The target is the outer membrane lipoprotein Blc from Gammaproteobacteria.

Target sequence: MRWILIIASLFMLQACQSVPEDPVQAASPFDLDRFMGDWYVIANIPTLPEKGAYNAMESYQRVGPNKVATVFTFNKNGFDGEFKRMTPTGFVSPDNPAIWGMRFIWPFKADFRVLYVDEQYHYTVIGRQKRDYLWIMARQPHISDDKLEALKAVAVQQGYSLKELNLVPQQPLDAR

Starting minibinder: PNAYAMMSEEERAAYEELYDNILVAKQLFPGDPNVESEGVPDDDSEEIQAALEEFDAAAEIALAEMDEIFEEYDASQ

This is the structural model for those sequences.
């Protein structure tokens, strides 16, 4: 009698462990060439090097059919803080141009997904399948509060928790 | 003086970028899901996971050594 209850408990534990997560949805349609250029980080769930970033900006340049040169820059812990620069390479999926493998150090490529881009390519939300890090970006260093709340809602609809979301301070372009 | 102190400003900036790349790699790669598209490597493959485990241990040692180097340099300024 008790071995049946043990077996049933094992099945319940296994079923709970195997509950599938819903995948994040990459932006579609997506035009890689229109996505290129400069993006200011308005808010993020940051990696450790990105914590305390000021004036954070990501610049993308297509350097092959499925290859993007990336330049990420910011000032650490203040607008006058130490200038930091990272130059990862983006490897674009030939099947879905909104899905990239981002290489910071050879040979590893990290998951990078464009979750949202608007029709004019002025606003974007970048995330990951694990829903661990997030970047809300725009073509200008400031956006309206209403726009920011709409972009946050995109991330929440994708299953993100925004508990760790930080606003990234940005100077006006004419103050730089 | 340590090797970092003997570097030019450009060489020190590149060394710091290497530190940041190692740190980001340690944060992003463990447990990454499979990417199902052709032409994007499978980050969850057994070969990649084994390489990442060896990298993770080596990276922890490298970051600790680089932290000591930075502390010695900062103390000398």
């Amino acid at each position: 009698m008790r071995w049946i209850l043990i077996i049933a408990s094992l099945f319940m534990l296994q079923a709970c462990q195997s509950v599938p997560e819903d995948p994040v949805q990459a932006a579609s349609p997506f035009d890689l060439d229109r996505f290129m250029g400069d993006w200011y980080v308005i808010a993020n769930i940051p990696t450790l090097p990105e914590k305390g970033a000021y004036n954070a900006m990501e610049s993308y340049q297509r350097v092959g059919p499925n290859k993007v040169a990336t330049v990420f820059t910011f000032n650490k812990n203040g607008f006058d803080g130490e200038f930091k620069r990272m130059t990862p390479t983006g490897f674009v999926s030939p099947d879905n141009p909104a899905i990239w493998g981002m290489r910071f150090i050879w040979p590893f490529k990290a998951d990078f997904r464009v979750l949202y881009v608007d029709e004019q390519y002025h606003y974007t939300v970048i995330g990951r399948q694990k829903r661990d890090y997030l970047w809300i970006m725009a073509r200008q260093p400031h956006i309206s509060d209403d726009k920011l709340e709409a972009l946050k809602a995109v991330a929440v609809q994708q299953g993100y928790s925004l508990k760790e979301l930080n606003l990234v301070p940005q100077q006006p372009l004419d103050a730089r | 003086p340590n090797a970092y102190a003997m570097m030019s400003e450009e060489e020190r900036a590149a060394y710091e970028e290497l530190y940041d790349n190692i740190l980001v790699a340690k944060q992003l790669f463990p447990g990454d899901p499979n990417v199902e598209s052709e032409g994007v490597p499978d980050d969850d493959s057994e070969e990649i996971q084994a390489a990442l485990e060896e990298f993770d241990a080596a990276a922890e040692i490298a970051l600790a050594e680089m932290d000591e180097i930075f502390e010695e340099y900062d103390a000398s300024q």

All structures and binding effects described here are computed predictions, not laboratory measurements.

## Mutant 1: I69F

Problem: The binder's Ile69, in its second helix, makes no lasting contact with the target. How does I69F compare with the starting design?

Solution: Predicted affinity falls, and the mutant cannot be placed reliably on the target. Contacts offer no explanation, though the ring might disturb the binder's own fold. The starting design remains the incumbent, the best so far.

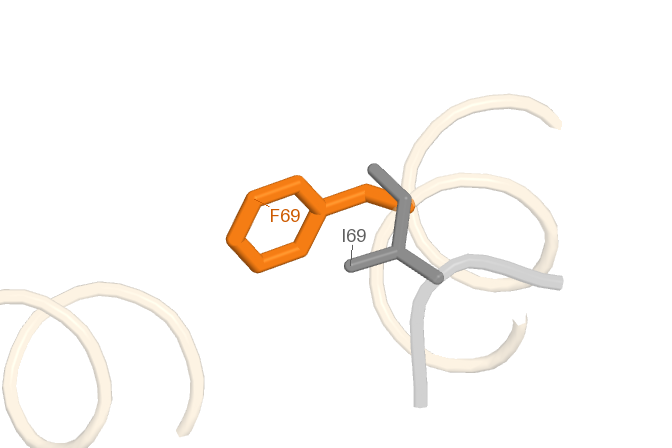
I69F, with the old side chain gray and the new one orange; target residues, blue in these close-ups, are too distant to appear. Only one of the repeated predictions is pictured each time, with dashes for its possible hydrogen bonds; the discussion ignores those that don't recur across predictions.

## Mutant 2: F29L

Problem: Phe29 ends the binder's first helix and rests against the target's Phe108, Lys109 and Ala110. What does F29L do?

Solution: Predicted affinity rises sharply, and this mutant becomes the incumbent. Leu29 keeps Phe108 and Ala110 but releases Lys109. In the binder's loop, Glu36 now lies against Lys109 and forms a backbone hydrogen bond with it, while Asn34 reaches the target's Asp111. The smaller hydrophobic side chain probably lets the loop settle onto the target.

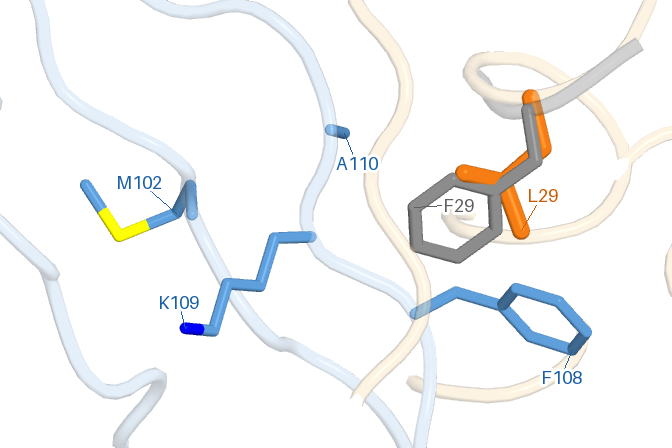
F29L beside the target's Phe108, Lys109 and Ala110.

## Mutant 3: L28M

Problem: The binder's Leu28 nestles among the target's Phe104, Ala110, Arg128 and Tyr133, and its backbone hydrogen-bonds to Arg128. How does L28M fare?

Solution: The edit lowers predicted affinity and is dropped. Met28 retains those partners and adds the target's Thr47, but the binder moves, and its Asn21 and Asp32 lose hydrogen bonds to the target backbone at Phe104 and Asp111. The longer chain seems to fit only at its neighbours' expense.

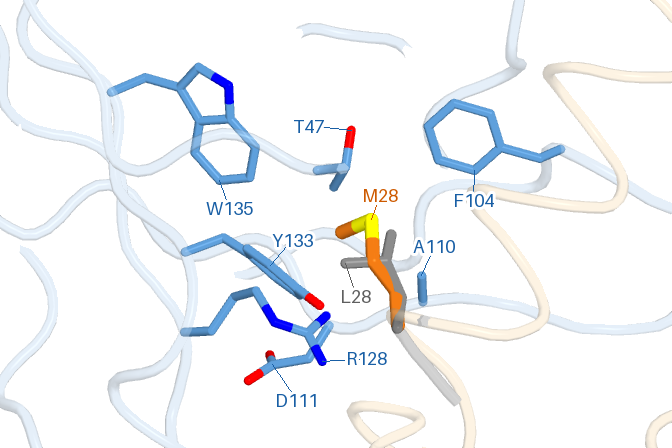
L28M among target residues including Thr47, Phe104, Ala110, Arg128 and Tyr133.

## Mutant 4: D20G

Problem: Asp20, in the binder's first helix, lies against the target's Pro49 and Met86 and forms a salt bridge with Lys84. What follows from D20G?

Solution: Predicted affinity falls steeply, so Asp20 stays. Gly20 only grazes Pro49 and Met86, and the salt bridge is gone. Losing both charge pairing and packing is the likely cause, and glycine also tends to destabilize helices.

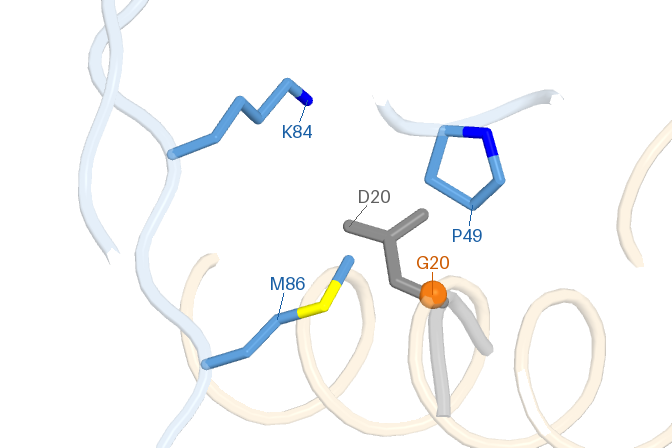
D20G with the target's Pro49, Lys84 and Met86.

## Mutant 5: V35T

Problem: Val35, in the binder's loop, just brushes the target's Lys109. What happens with V35T?

Solution: The incumbent holds, because predicted affinity falls. Thr35 brushes Lys109 much as valine does, so direct contacts do not explain the result. The binder's Glu38 loses its packing against the target's Pro107, and Val24 against Thr47, hinting that the polar hydroxyl changes how the loop sits.

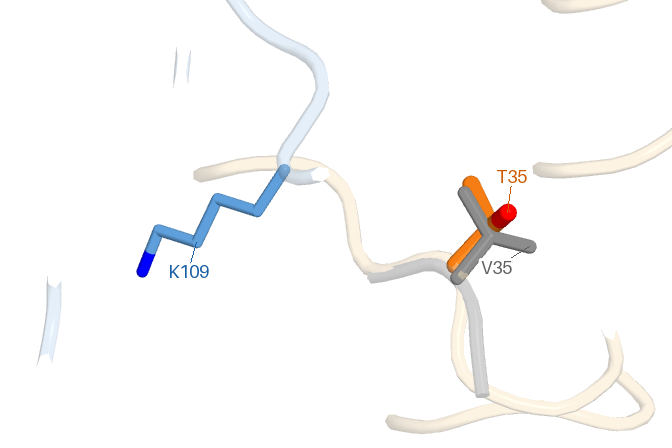
V35T near the target's Lys109.

## Mutant 6: N21P

Problem: Asn21, within the binder's first helix, touches the target's Phe104 and hydrogen-bonds to its backbone. What is the effect of N21P?

Solution: A large fall in predicted affinity rules it out, and no dependable bound arrangement emerges. Proline cannot donate asparagine's hydrogen bond, and it probably also kinks the helix that supplies much of the interface.

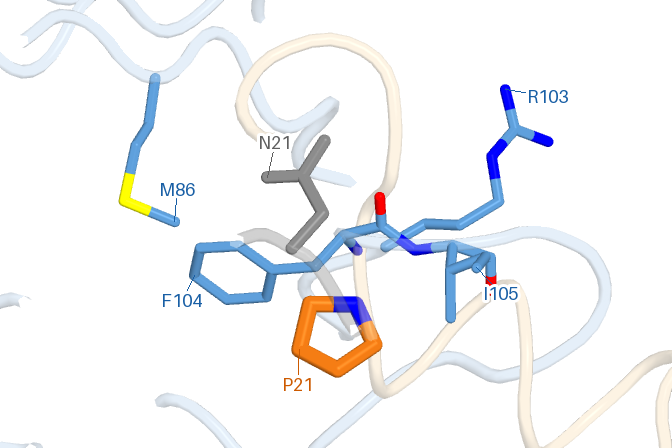
N21P laid onto the earlier design's pose, near the target's Met86, Arg103, Phe104 and Ile105.

## Mutant 7: D20N, L29V, E38A

Problem: The binder's Asp20 pairs with the target's Lys84, and Leu29 contacts Phe108 and Ala110. Glu38, in the binder's loop, forms a salt bridge with the target's Arg103, hydrogen-bonds to Trp106 and the Pro107 backbone, and touches Lys109. How do D20N, L29V and E38A fare together?

Solution: Predicted affinity falls a long way, and none is kept. The binder repositions. Asn20 still meets Pro49 and Met86 but has no salt bridge, Val29 loses Ala110, and Ala38 merely skims the target's Ser93 and Asp95. Each loss could matter, and this mutant cannot separate them.

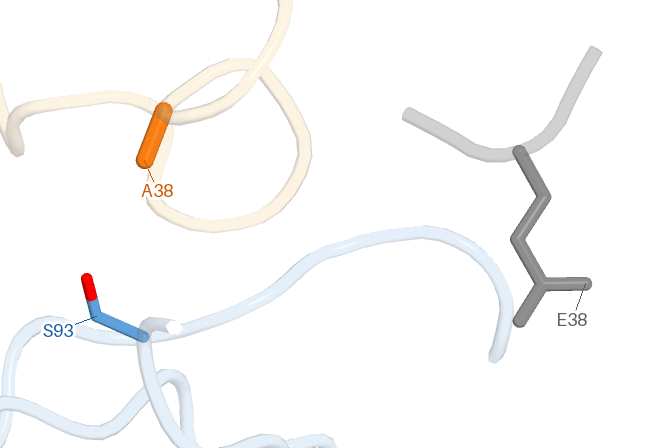
E38A near the target's Ser93, with the old binder laid onto the new pose.

## Mutant 8: G31L

Problem: Gly31, early in the binder's loop, makes only glancing contact with the target's Lys130. What does G31L bring?

Solution: It brings a fall in predicted affinity, so glycine stays. Leu31 finds no regular partner, the binder shifts, and its Pro30 loses a backbone hydrogen bond to Lys130. The turn may need a backbone shape that glycine adopts more easily than leucine.

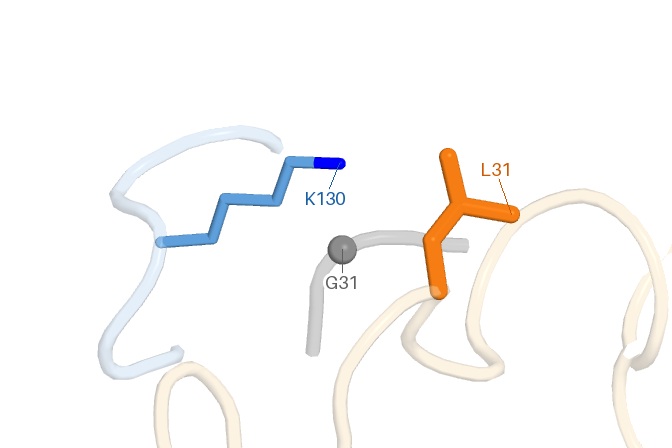
G31L next to the target's Lys130.

## Mutant 9: D20Y

Problem: The binder's Asp20 sits by the target's Pro49 and Met86, its charge paired with Lys84. How does D20Y compare?

Solution: Predicted affinity falls far below the incumbent's, and the edit is discarded. Tyr20 touches the same residues and hydrogen-bonds to Lys84, but the binder is displaced, losing hydrogen bonds from its Asn21 to Phe104 and its Gln27 to Tyr133. Glycine, asparagine and tyrosine all forfeit the salt bridge, which suggests that the site wants a negative charge, although asparagine is tested only alongside other edits.

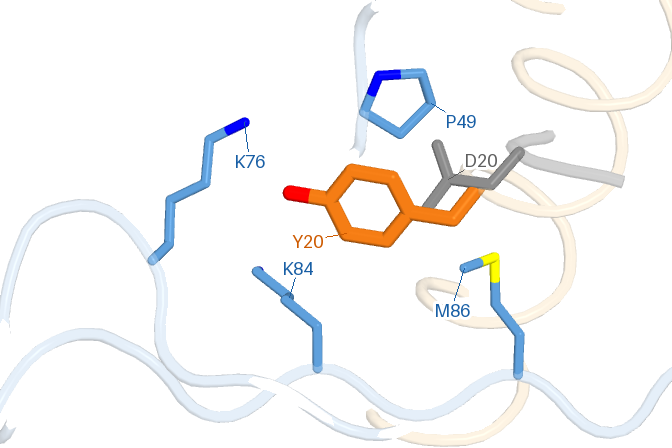
D20Y with the target's Pro49, Lys76, Lys84 and Met86.

## Mutant 10: E36Q

Problem: Glu36, in the binder's loop, leans on the target's Lys109, and their backbones share a hydrogen bond. What comes of E36Q?

Solution: Predicted affinity rises, making this the new incumbent. Gln36 has the same contacts, so they do not account for the gain. Glutamate makes no salt bridge here, and removing its charge may ease repulsion within the binder's acidic loop.

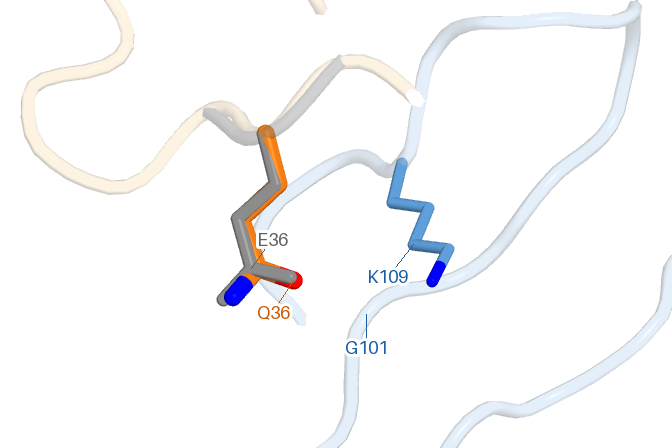
E36Q with the target's Gly101 and Lys109.

## Mutant 11: L29M

Problem: The binder's Leu29 sits against the target's Phe108 and Ala110. Where does L29M leave the design?

Solution: Predicted affinity falls heavily, and leucine is retained. Met29 also reaches Lys109, while the binder's Pro33 loses the target's Gln129 and Asn34 loses a hydrogen bond to Arg113. Phenylalanine likewise reaches Lys109 and does much worse than leucine, suggesting that longer side chains here interfere with the loop's fit.

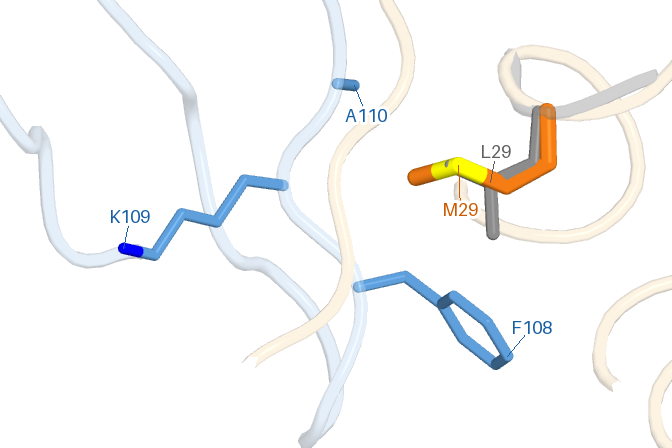
L29M against the target's Phe108, Lys109 and Ala110.

## Mutant 12: M6F

Problem: Met6, in a loop near the binder's amino terminus, has no consistent partner on the target. Does M6F matter?

Solution: Predicted affinity is essentially unchanged, and the incumbent stands. Phe6 also stays clear of the target, which probably explains the indifference.

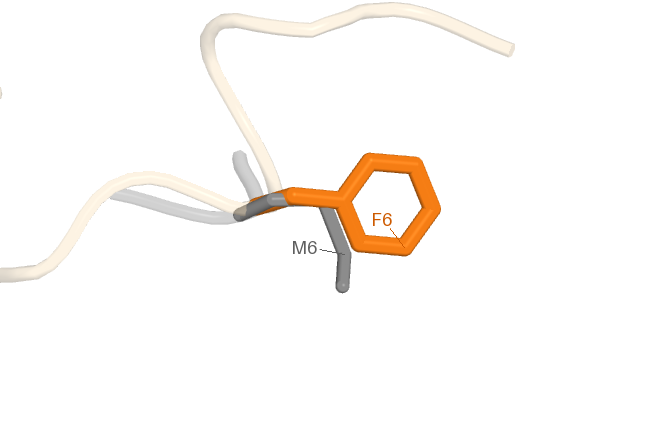
M6F, with no target residue near enough to draw.

## Mutant 13: E38K

Problem: The binder's Glu38 pairs with the target's Arg103, hydrogen-bonds to Trp106 and the Pro107 backbone, and rests against Lys109. What does E38K do?

Solution: With the charge reversed, predicted affinity falls and the edit is set aside. Lys38 loses those partners and only brushes the target's Arg113. The binder moves, and its Glu16 loses a salt bridge with the target's Lys84. Repulsion from Arg103 and Lys109 is the likely trigger.

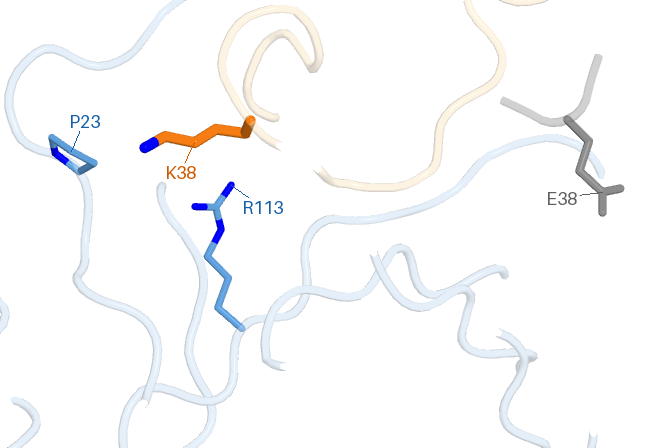
E38K near the target's Pro23 and Arg113, with the old binder laid onto the new pose.

## Mutant 14: N34Y, S37V, E38D

Problem: In the binder's loop, Asn34 touches the target's Asp111 and hydrogen-bonds to Arg113, Ser37 meets Phe108, and Glu38 pairs with Arg103. What is the combined effect of N34Y, S37V and E38D?

Solution: Predicted affinity rises, and all three edits enter the incumbent. Tyr34 gives up the hydrogen bond but spreads across the target's Pro20, Asp111, Arg113 and Gln129. Val37 covers Pro107 as well as Phe108. Asp38 preserves the bonds to Arg103, Trp106 and Pro107 and adds a salt bridge with Lys109. Broader packing and better charge pairing could both contribute, but no edit can be credited alone.

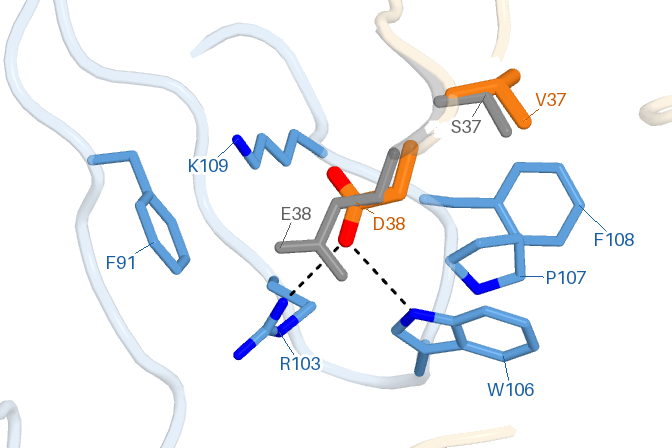
E38D and S37V with the target's Arg103, Trp106, Pro107, Phe108 and Lys109.

## Mutant 15: L23M

Problem: Leu23, in the binder's first helix, lies against the target's Leu48 and Pro49. How does L23M fare?

Solution: Predicted affinity holds about level, so the incumbent keeps leucine. Met23 touches the same residues, and this hydrophobic patch apparently accepts either shape.

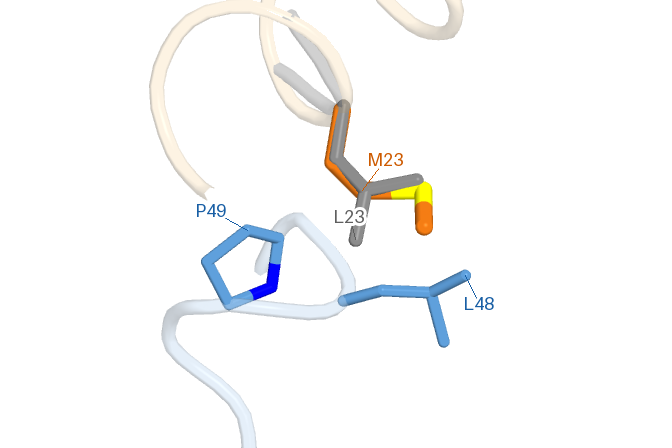
L23M beside the target's Leu48 and Pro49.

## The resulting design

The best design is mutant 14, carrying F29L, N34Y, E36Q, S37V and E38D. Its predicted affinity is far above the starting design's, and its interface is modelled with confidence.

Final sequence: PNAYAMMSEEERAAYEELYDNILVAKQLLPGDPYVQVDGVPDDDSEEIQAALEEFDAAAEIALAEMDEIFEEYDASQ

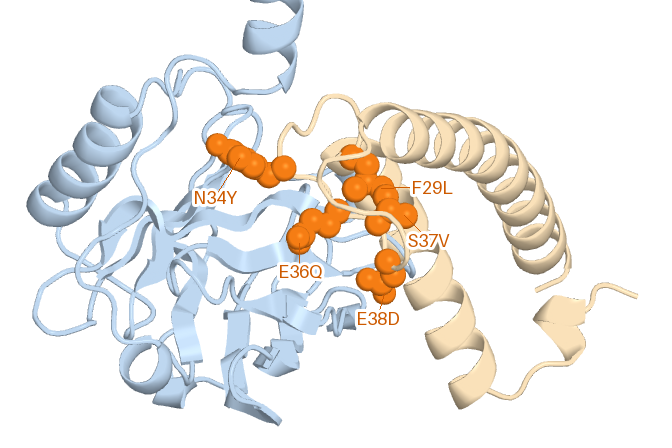
The final complex, with the target pale blue, the binder pale orange and side chains that differ from the start as orange spheres.

## What Blc wants from a binder

The predictions favor an unbroken first helix with aspartate at binder position 20, facing the target's Lys84, and asparagine at 21, bonded to the Phe104 backbone. Hydrophobic side chains at 23 and 24 cover the area around the target's Pro49, with leucine or methionine serving at 23. Positions 28 and 29 prefer leucine, by the target's Phe104 and Phe108 respectively. The binder's Ala51, Leu52 and Phe55 also cover Phe108, though they go untested.

In the binder's loop, the predictions favor glycine at 31, valine at 35, neutral glutamine at 36 and an acid at 38 facing the target's Arg103 and Lys109. Tyrosine at 34 and valine at 37 are supported only as a set with aspartate at 38.

They argue against removing the charge at 20, reversing it at 38, placing proline at 21, lengthening the leucines at 28 and 29, or adding bulk at 31 or 69. Touching more of the target is no gain in itself when it costs neighbouring residues their hydrogen bonds.